# An antibody Fv against the exodeoxyribonuclease 7 small subunit

The binder covers a largely helical surface of the exodeoxyribonuclease 7 small subunit from Oscillospiraceae, where small and hydrophobic side chains lie among acidic and basic ones. All structures are models, and every effect on binding is a computed estimate that has not been tested by experiment.

Target sequence: MKKEMTFEAADTELDAILAELSDSETPLDRSLVLYARAAELIAFCNETLQKAQITIDEIDAKNAGKQE

Starting design: VH: QVQLLESGGKLVKPGGSLRLSCAASGFTFSHSAMIWIRQAPGKGLEWISYINYNGNLIIYADSLMGRFTISRDNAKNSLYLQMNSLRTEDTAVYYCAREEYDLDDDGDFTTAIEHWGQGTLVTVSS VL: DIVMTQSPLSLPVTPGEPASISCRSSQSLNFSPLNIYLEWYLQKPGQSPQLLIYLVSNRASGVPDRFSGSGSGTDFTLKISRVEAEDAGVYYCMQKSYFPYTFGGGTKVEIK

Predicted structure:
């Protein structure tokens, strides 16, 4: 069973991918795999941030209701 | 539960066209890269195409020579393979499969092709 | 394209005995610090391929611990510590470190 990816894990993997992509000797067929993997990691990070903002908004709405 | 169901495989004549579909359920389809893999009768597995989660990156096996087009409709949770100028060597069972970037049970990074459809048979014969 | 060469092509095994399958790539799959994207699959008769091992050595969910993978560079191995009747089928290795993804030719495991 797979666990959800964390920001720290995704960031570490993305840094390694970008370092290899920056290497001028990386062949195209490898660079395309690296690009595909980076695109998936970036999508994960964006979706996770969006979910976190929704949760924060819901907590704020509940707290505002209590204080009145 | 993740499910992938291919459809559209049938007998076609050489030079013909055929569109395969793959219906996805049990996961967020728009977050996953998808692939097509084929297997000729009695032969091994051959990867043929990749499409990323939003369709911005598409890669084909060179053996297809531009004859096939992969596409996806994220609103319908569906993956497609348009096959043109079919040849007898395209006779195969065609599988769709999910590729997602995730963590395993030990917390290590993984990308794996864990979920496959049952396959749909395309036969190209006179 | 990366050629994946499996051996043996056919492997008859007595139940309860160990089995070992070799997979060799035409180029090194090492990409430190990034992972080695090598997978093993079992295709039982009449079924779709089933993932057994990913990232060289990680067992997929539900895969018994009698299956283990190892290797680096160009040489990779799948081991079954005690073969059972349900393990019969064709085993494939596959690399995902380069496009196109490429499979080995398969190893047919038969239970005697």
């Amino acid at each position: 069973m797979k666990k959800e990816m964390t920001f720290e894990a995704a960031d570490t993997e993305l840094d390694a991918i970008l370092a290899e992509l920056s290497d001028s000797e990386t062949p195209l067929d490898r660079s395309l795999v690296l690009y595909a993997r980076a695109a998936e990691l970036i999508a994960f990070c964006n979706e996770t941030l969006q979910k976190a903002q929704i949760t924060i908004d819901e907590i704020d709405a509940k707290n505002a209701g209590k204080q009145e | 539960q993740v499910q992938l169901l291919e459809s559209g495989g049938k007998l076609v004549k050489p030079g013909g066209s055929l569109r395969l579909s793959c219906a996805a359920s049990g996961f967020t389809f728009s977050h996953s890269a998808m692939i097509w893999i084929r297997q000729a009768p009695g032969k091994g597995l051959e990867w043929i195409s990749y499409i990323n989660y939003n369709g911005n990156l598409i890669i084909y096996a060179d053996s297809l020579m531009g004859r096939f087009t992969i596409s996806r409709d994220n609103a319908k949770n569906s993956l497609y393979l348009q096959m043109n100028s079919l040849r007898t060597e395209d006779t195969a069972v065609y599988y769709c499969a999910r590729e997602e970037y995730d963590l395993d049970d030990d917390g290590d990074f993984t990308t794996a092709i864990e979920h496959w459809g049952q396959g749909t048979l395309v036969t190209v014969s006179s | 394209d990366i050629v994946m060469t499996q051996s043996p092509l056919s492997l008859p095994v007595t139940p309860g005995e160990p089995a070992s399958i070799s997979c060799r790539s035409s180029q090194s799959l090492n990409f430190s610090p990034l992972n080695i994207y090598l997978e093993w699959y079992l295709q039982k008769p009449g079924q779709s391929p089933q993932l057994l091992i990913y990232l060289v050595s990680n067992r997929a969910s539900g895969v018994p611990d009698r299956f283990s993978g190892s290797g680096s560079g160009t040489d990779f191995t799948l081991k079954i510590s005690r073969v059972e009747a349900e393990d019969a089928g064709v085993y494939y290795c596959m690399q995902k470190s380069y496009f196109p993804y490429t499979f080995g030719g398969g190893t047919k495991v038969e239970i005697k």

Binder residues carry the prefix HC (heavy chain) or LC (light chain) and are numbered sequentially along each chain, not by an antibody scheme. Residues without a prefix belong to the target. At the outset, the LC loops cover A16, I17 and the stretch from D29 to R37, HC CDR2 lies along L32 to A43, and HC CDR3 reaches across L41 to E13 and T6. Each mutant is made from the working design, the best so far, and compared with it.

## The CDR1 loops and their neighbors

For LC F31Y, predicted binding to the target is higher. The CDR1 phenylalanine rests against R30, and tyrosine keeps that contact while also reaching E20 and T26. A ring with a polar tip plausibly suits this charged, polar patch, although no hydrogen bond from the hydroxyl is apparent. Elsewhere, the HC A33 backbone gains a hydrogen bond to E40 and HC L103 meets A9. This mutant becomes the working design.

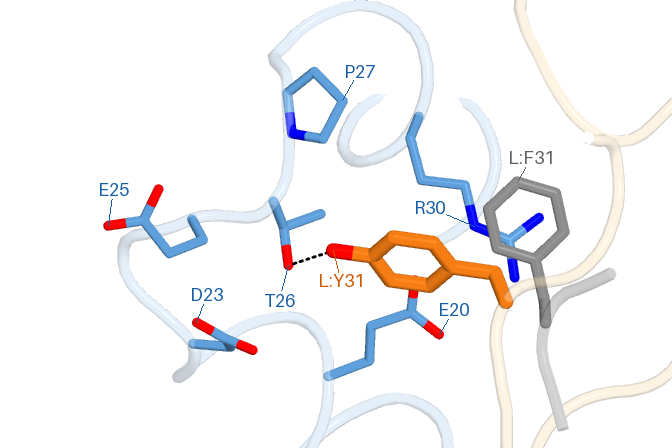
LC F31Y near E20, T26 and R30, with the old side chain in gray, the new one in orange and target residues in blue. Throughout, dashed lines are the polar contacts of just the one model drawn; the text goes by what most predictions agree on, which may be fewer bonds.

For the mutant combining HC A33R, HC Y101V and LC L34H, predicted affinity falls steeply. Beforehand, HC A33 touches E40, HC Y101 in CDR3 lies against R37, E40 and L41, and LC L34 covers A16 and I17. The mutant cannot be placed reliably on the target, so its contacts are unknown. Crowding by arginine, loss of the tyrosine ring and a polar histidine on a hydrophobic patch are all possible causes. None of the edits is kept.

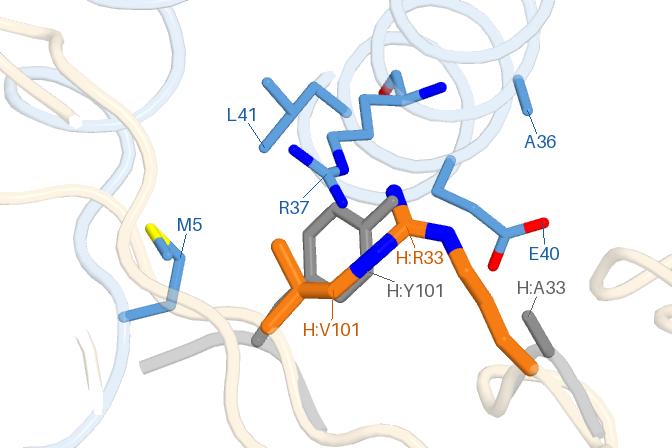
HC Y101V and HC A33R, overlaid on the working design's pose near R37, E40 and L41.

With HC A33I, HC D102F and LC Y98G, the binder is expected to bind more readily. HC I33 lies against E40 without the backbone hydrogen bond that alanine makes. In CDR3, HC D102 only grazes K3 and M5, whereas phenylalanine settles against K2. LC G98 gives up most of the tyrosine's contact with D29 and R30. The HC E99 salt bridge and LC Y101 hydrogen bond to R37 also disappear, as does the contact of HC Y53 with E40. Added nonpolar surface on the HC may outweigh these losses, but no edit can be credited individually. All three are carried forward.

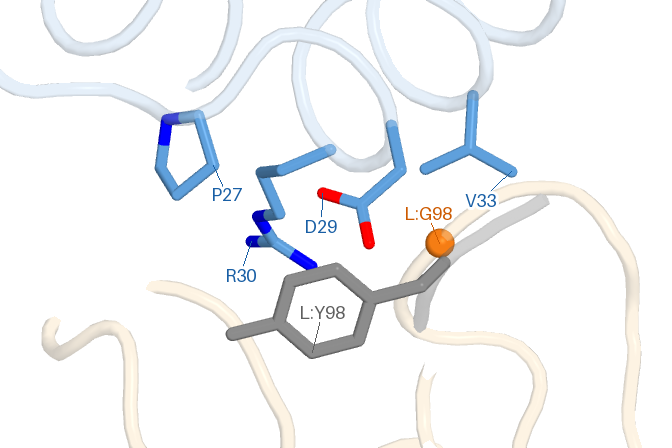
LC Y98G beside D29, R30 and V33.

Together, HC H31Y, HC I33A and HC D104N are predicted to destabilize the complex greatly. HC H31 in CDR1 hydrogen-bonds to E47, while tyrosine merely leans on it. HC A33 regains its backbone bond to E40 but offers less side-chain surface. HC position 104 stays at the fringe of the target's N terminus, though asparagine removes a negative charge near K3. The lost bond to E47 and the smaller residue at E40 are reasonable suspects. The working design stands.

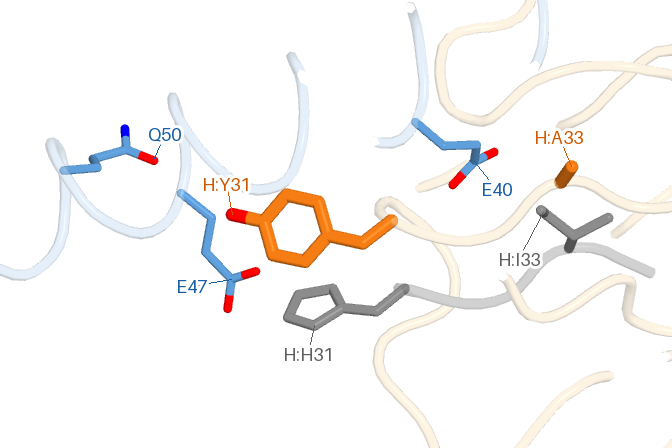
HC H31Y and HC I33A with E40, E47 and Q50.

## LC CDR3 and the stretch from D29 to R37

LC K96S leaves the Fv a weaker binder in the prediction. The lysine makes a backbone hydrogen bond to R37 while holding its positive charge close to that arginine. Serine keeps the backbone bond, removes the like-charge pairing and adds another hydrogen bond to R37. These contacts look favorable and do not explain the result. Lysine is retained.

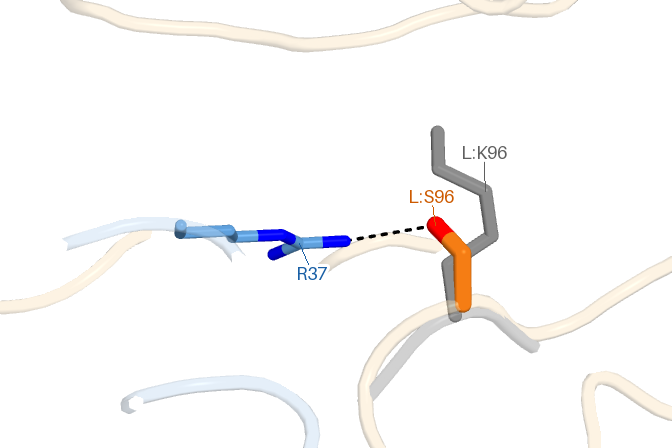
LC K96S next to R37.

The mutant with LC L34Y, LC S97N and LC F99A is predicted to bind less avidly than the working design. LC L34 covers A16, I17 and E20, but tyrosine finds no lasting contact. LC N97 preserves the backbone bond to R30. LC A99 keeps the main-chain bond with D29 yet vacates the surface of L32, V33 and A36 that phenylalanine covers. LC Y31 also loses E20, while HC Y53 regains E40. Uncovering hydrophobic patches probably accounts for the decline, and the edits are dropped.

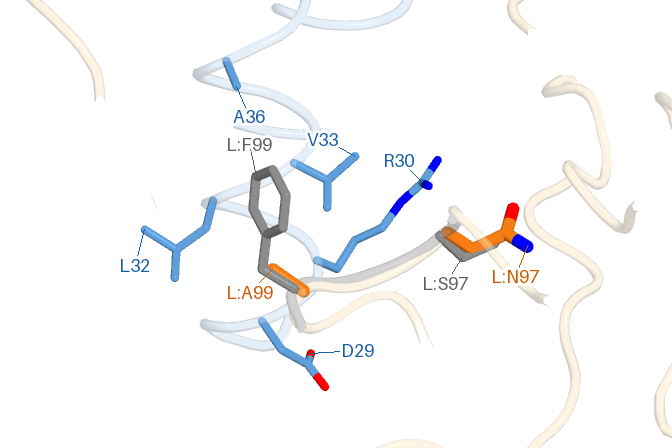
LC F99A and LC S97N along D29, R30, L32, V33 and A36.

## The CDR3 loops, from the target's N terminus to L41

For HC E99D, HC L103Y and LC Y31F together, predicted binding is much lower. In the working design, HC E99 only brushes R37, and LC Y31 touches E20 and R30. HC L103 pairs its backbone with that of K3 and nestles among K3, E4, M5 and A9. No dependable model of the mutant complex emerges. Reversing the favorable LC F31Y edit may contribute, as may a bulky ring in the leucine's place. The mutant is set aside.

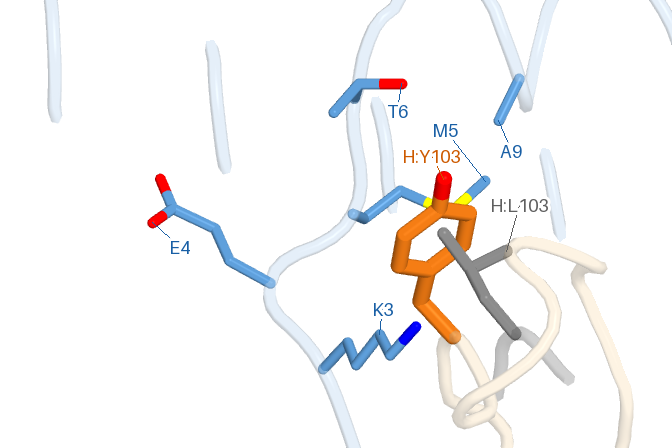
HC L103Y among K3, E4, M5, T6 and A9.

For the HC L103P, HC F109Y and HC T111S mutant, predicted affinity drops sharply. HC F109 ordinarily sits against M5, E13 and L41, and HC T111 makes only glancing contact with R37. The mutant's position on the target is too uncertain to read. Proline lacks an amide hydrogen and restricts the backbone, which could upset the pairing with K3, while tyrosine would bring a hydroxyl into a partly hydrophobic site. The working design is unchanged.

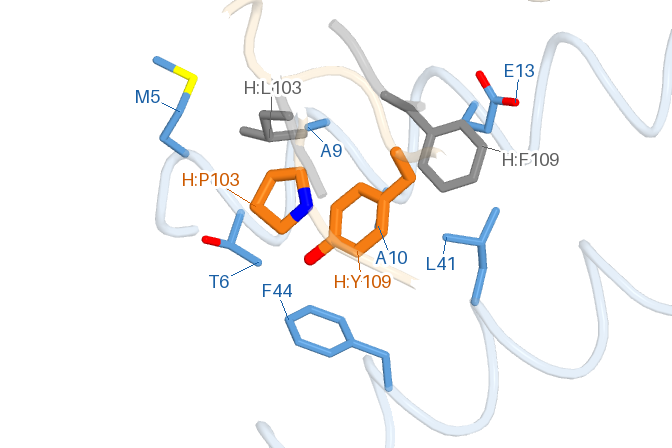
HC F109Y and HC L103P near M5, A9, E13 and L41.

Carrying HC T28N, LC S97D and LC G98Y, the binder is predicted to engage the target more readily. LC D97 keeps the serine's backbone bond to R30 and adds a salt bridge to it. The restored LC Y98 again lies against D29 and R30, which glycine scarcely reaches. HC position 28 in CDR1 has no persistent contact before or after. HC Y53 picks up E40, and LC Y31 lets go of E20. An acid and an aromatic ring around R30 are the likeliest source of the gain, though their shares cannot be separated. All three edits enter the working design.

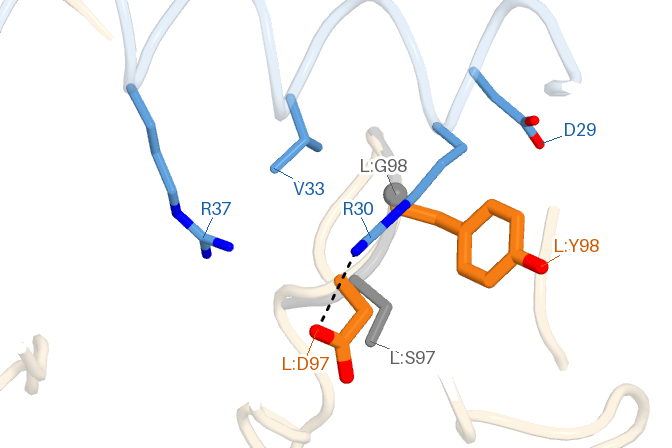
LC S97D and LC G98Y with D29, R30, V33 and R37.

LC F99Y is computed to destabilize the complex severely. Phenylalanine here covers L32, V33 and A36 while its backbone bonds with that of D29. Adding only a hydroxyl leaves the binder without a credible modeled placement. The site may have neither room nor a polar partner for that group. Together with the earlier mutant containing LC F99A, this suggests a preference for a large, wholly nonpolar side chain. Phenylalanine stays.

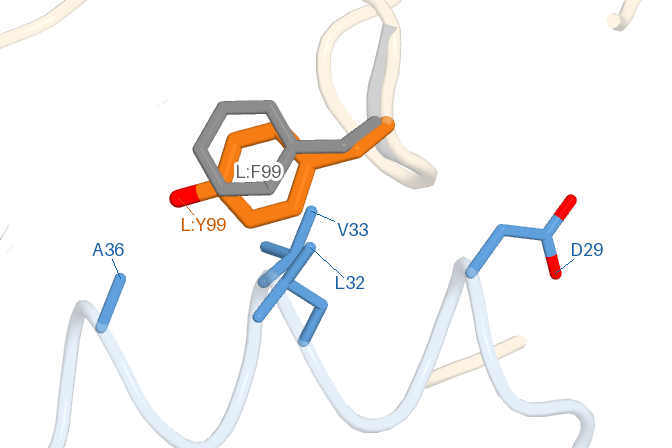
LC F99Y, overlaid on the working design's pose beside D29, L32, V33 and A36.

HC Y101W, HC L103F and HC F109K leave the Fv a far weaker predicted binder. The original CDR3 residues form a continuous surface: HC Y101 on R37, E40 and L41, HC L103 on K3 through M5 and on A9, and HC F109 on M5, E13 and L41. The mutant's contacts cannot be assigned with confidence. Larger rings could crowd this surface, and lysine would put a charge beside M5 and L41. The edits are discarded.

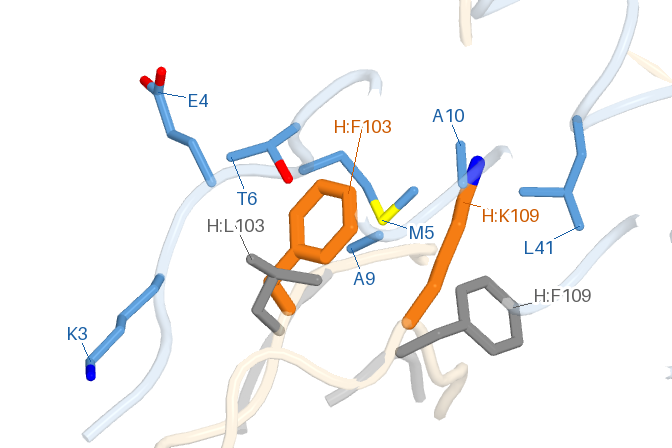
HC L103F and HC F109K, overlaid on the working design's pose near K3, M5, A9 and L41.

The HC Y53W, HC E100W and HC F109W mutant is expected to bind far less avidly than the working design. HC Y53 in CDR2 rests on E40 and A43, HC E100 forms a salt bridge with K2, and HC F109 occupies the site between M5, E13 and L41. Modeling does not settle on a binding arrangement for the mutant. Tryptophan cannot make the salt bridge and may be too large at the other positions. None is adopted.

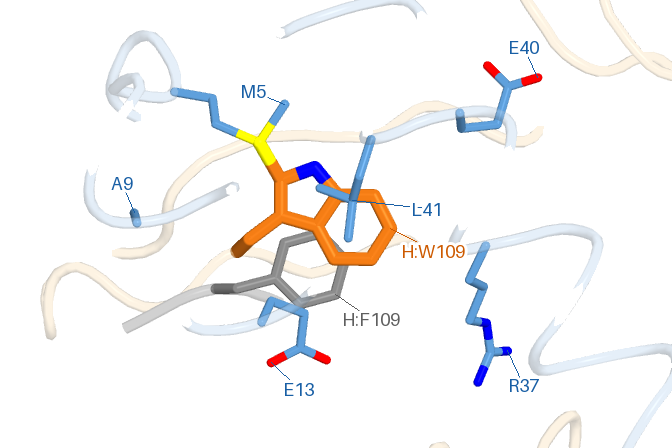
HC F109W among M5, A9, E13, R37, E40 and L41.

## Around R37 and the flanking nonpolar sites

For LC K96Q, predicted binding is much lower. Glutamine would relieve the like-charge pairing with R37 and could in principle keep the backbone bond, yet the modeled complex is unreliable. Both neutral replacements tried here, serine and glutamine, fare worse than lysine. The lysine may support the shape or charge balance of the binder's own loops, which contacts with the target would not reveal. It remains in place.

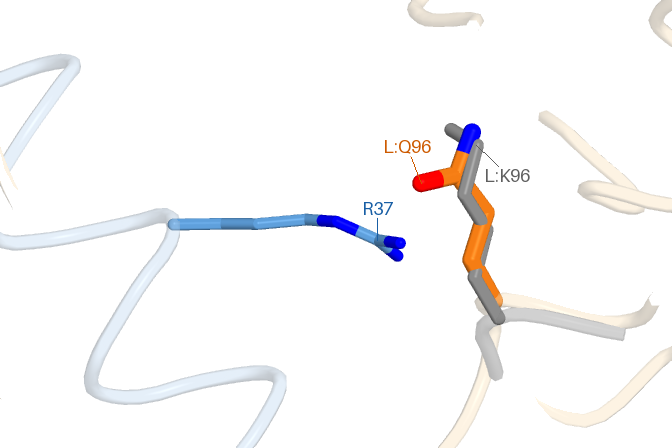
LC K96Q, overlaid on the working design's pose next to R37.

For the mutant with HC I33K, HC I59L and LC Y98A, computed affinity falls a long way. HC K33 loses the isoleucine's contact with E40 and brings a positive charge near R37. In CDR2, HC L59 hardly reaches L32, against which isoleucine sits. LC A98 keeps D29 but loses R30. The HC H31 bond to E47 also goes, along with the contacts of LC L34 with E20 and LC F99 with A36. Repulsion and looser packing may both contribute, although an earlier mutant improves despite removing the LC Y98 ring. The working design is kept.

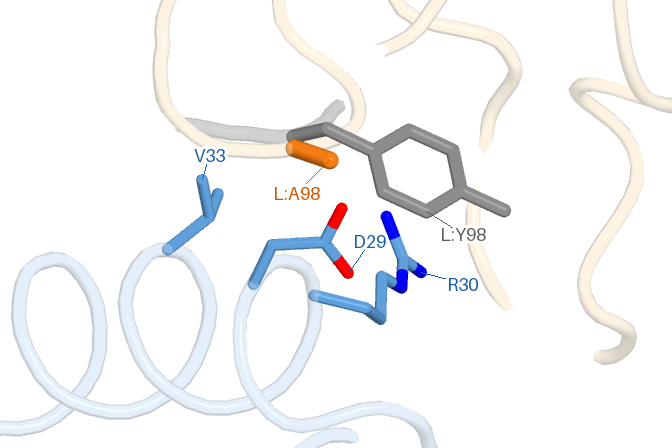
LC Y98A beside D29, R30 and V33.

With HC Y53F, HC F109L and LC D97S, the binder is expected to bind much less readily. HC F53 keeps the contacts with E40 and A43. HC L109 still meets M5, E13 and L41 and adds A9. Around it, HC Y101 gains M5, but HC L103 loses A9 and HC D105 loses a backbone bond to K3. LC S97 retains the backbone bond to R30 without the salt bridge. That lost ion pair and a rearranged HC CDR3 are plausible causes, and the edits are not retained.

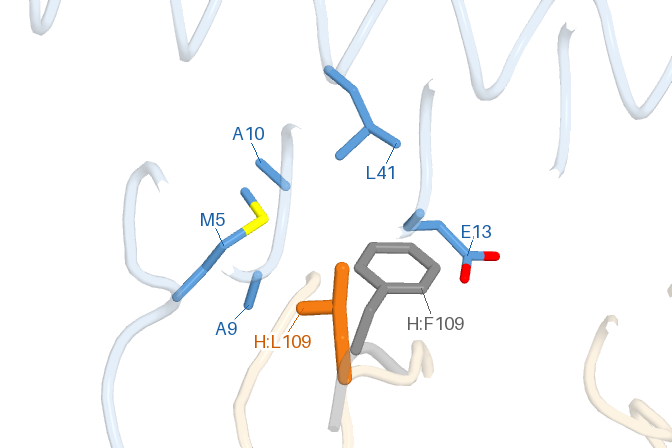
HC F109L among M5, A9, A10, E13 and L41.

HC L103R is predicted to destabilize the complex strongly. Arginine preserves the backbone pairing with K3 and the contacts with K3 and A9, but loses the leucine's contacts with E4 and M5. HC Y101 also slips off L41, and LC L34 off E20. A long, charged side chain seems poorly suited to a partly nonpolar site near the target's lysines. Leucine is kept.

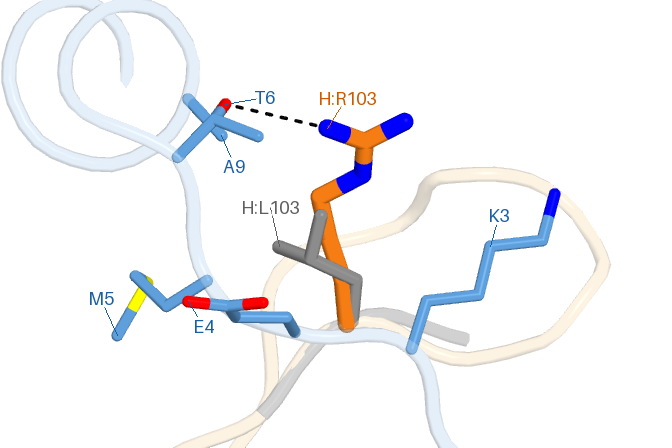
HC L103R among K3, E4, M5, T6 and A9.

## What the target wants from a binder

The best design carries HC T28N, HC A33I, HC D102F, LC F31Y and LC S97D, with LC Y98 back as it began. Its predicted binding is far better than that of the starting design, and its modeled interface is moderately confident.

Best design: VH: QVQLLESGGKLVKPGGSLRLSCAASGFNFSHSIMIWIRQAPGKGLEWISYINYNGNLIIYADSLMGRFTISRDNAKNSLYLQMNSLRTEDTAVYYCAREEYFLDDDGDFTTAIEHWGQGTLVTVSS VL: DIVMTQSPLSLPVTPGEPASISCRSSQSLNYSPLNIYLEWYLQKPGQSPQLLIYLVSNRASGVPDRFSGSGSGTDFTLKISRVEAEDAGVYYCMQKDYFPYTFGGGTKVEIK

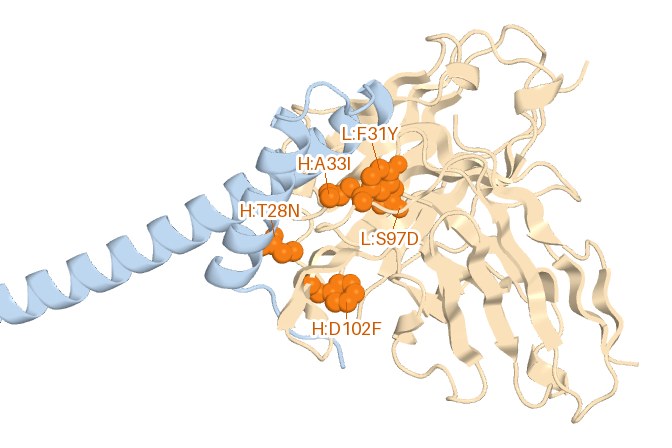
The whole final complex, with the target in pale blue, the binder in pale orange and side chains that differ from the start as orange spheres.

The predictions favor closely fitted nonpolar side chains on the target's hydrophobic patches. The clearest cases, each tested by a single edit, are phenylalanine at LC 99 over L32, V33 and A36, and leucine at HC 103 against M5 and A9. Combined edits give less direct support to LC L34 on A16 and I17, HC I33 on E40, and the aromatic HC Y101 and HC F109 around L41.

At the charged sites, the predictions favor surrounding R30 with tyrosine at LC 31 and, less certainly, aspartate at LC 97 and tyrosine at LC 98. In the best model, HC F102 and the acidic HC E100 and HC E114 hold K2, while HC H31 hydrogen-bonds to E47. Lysine is preferred at LC 96 despite its proximity to R37.

The predictions argue against a hydroxyl at LC 99, arginine at HC 103, and serine or glutamine at LC 96. Positive charge at HC 33 and replacements of HC F109 also look risky, although both appear only alongside other edits.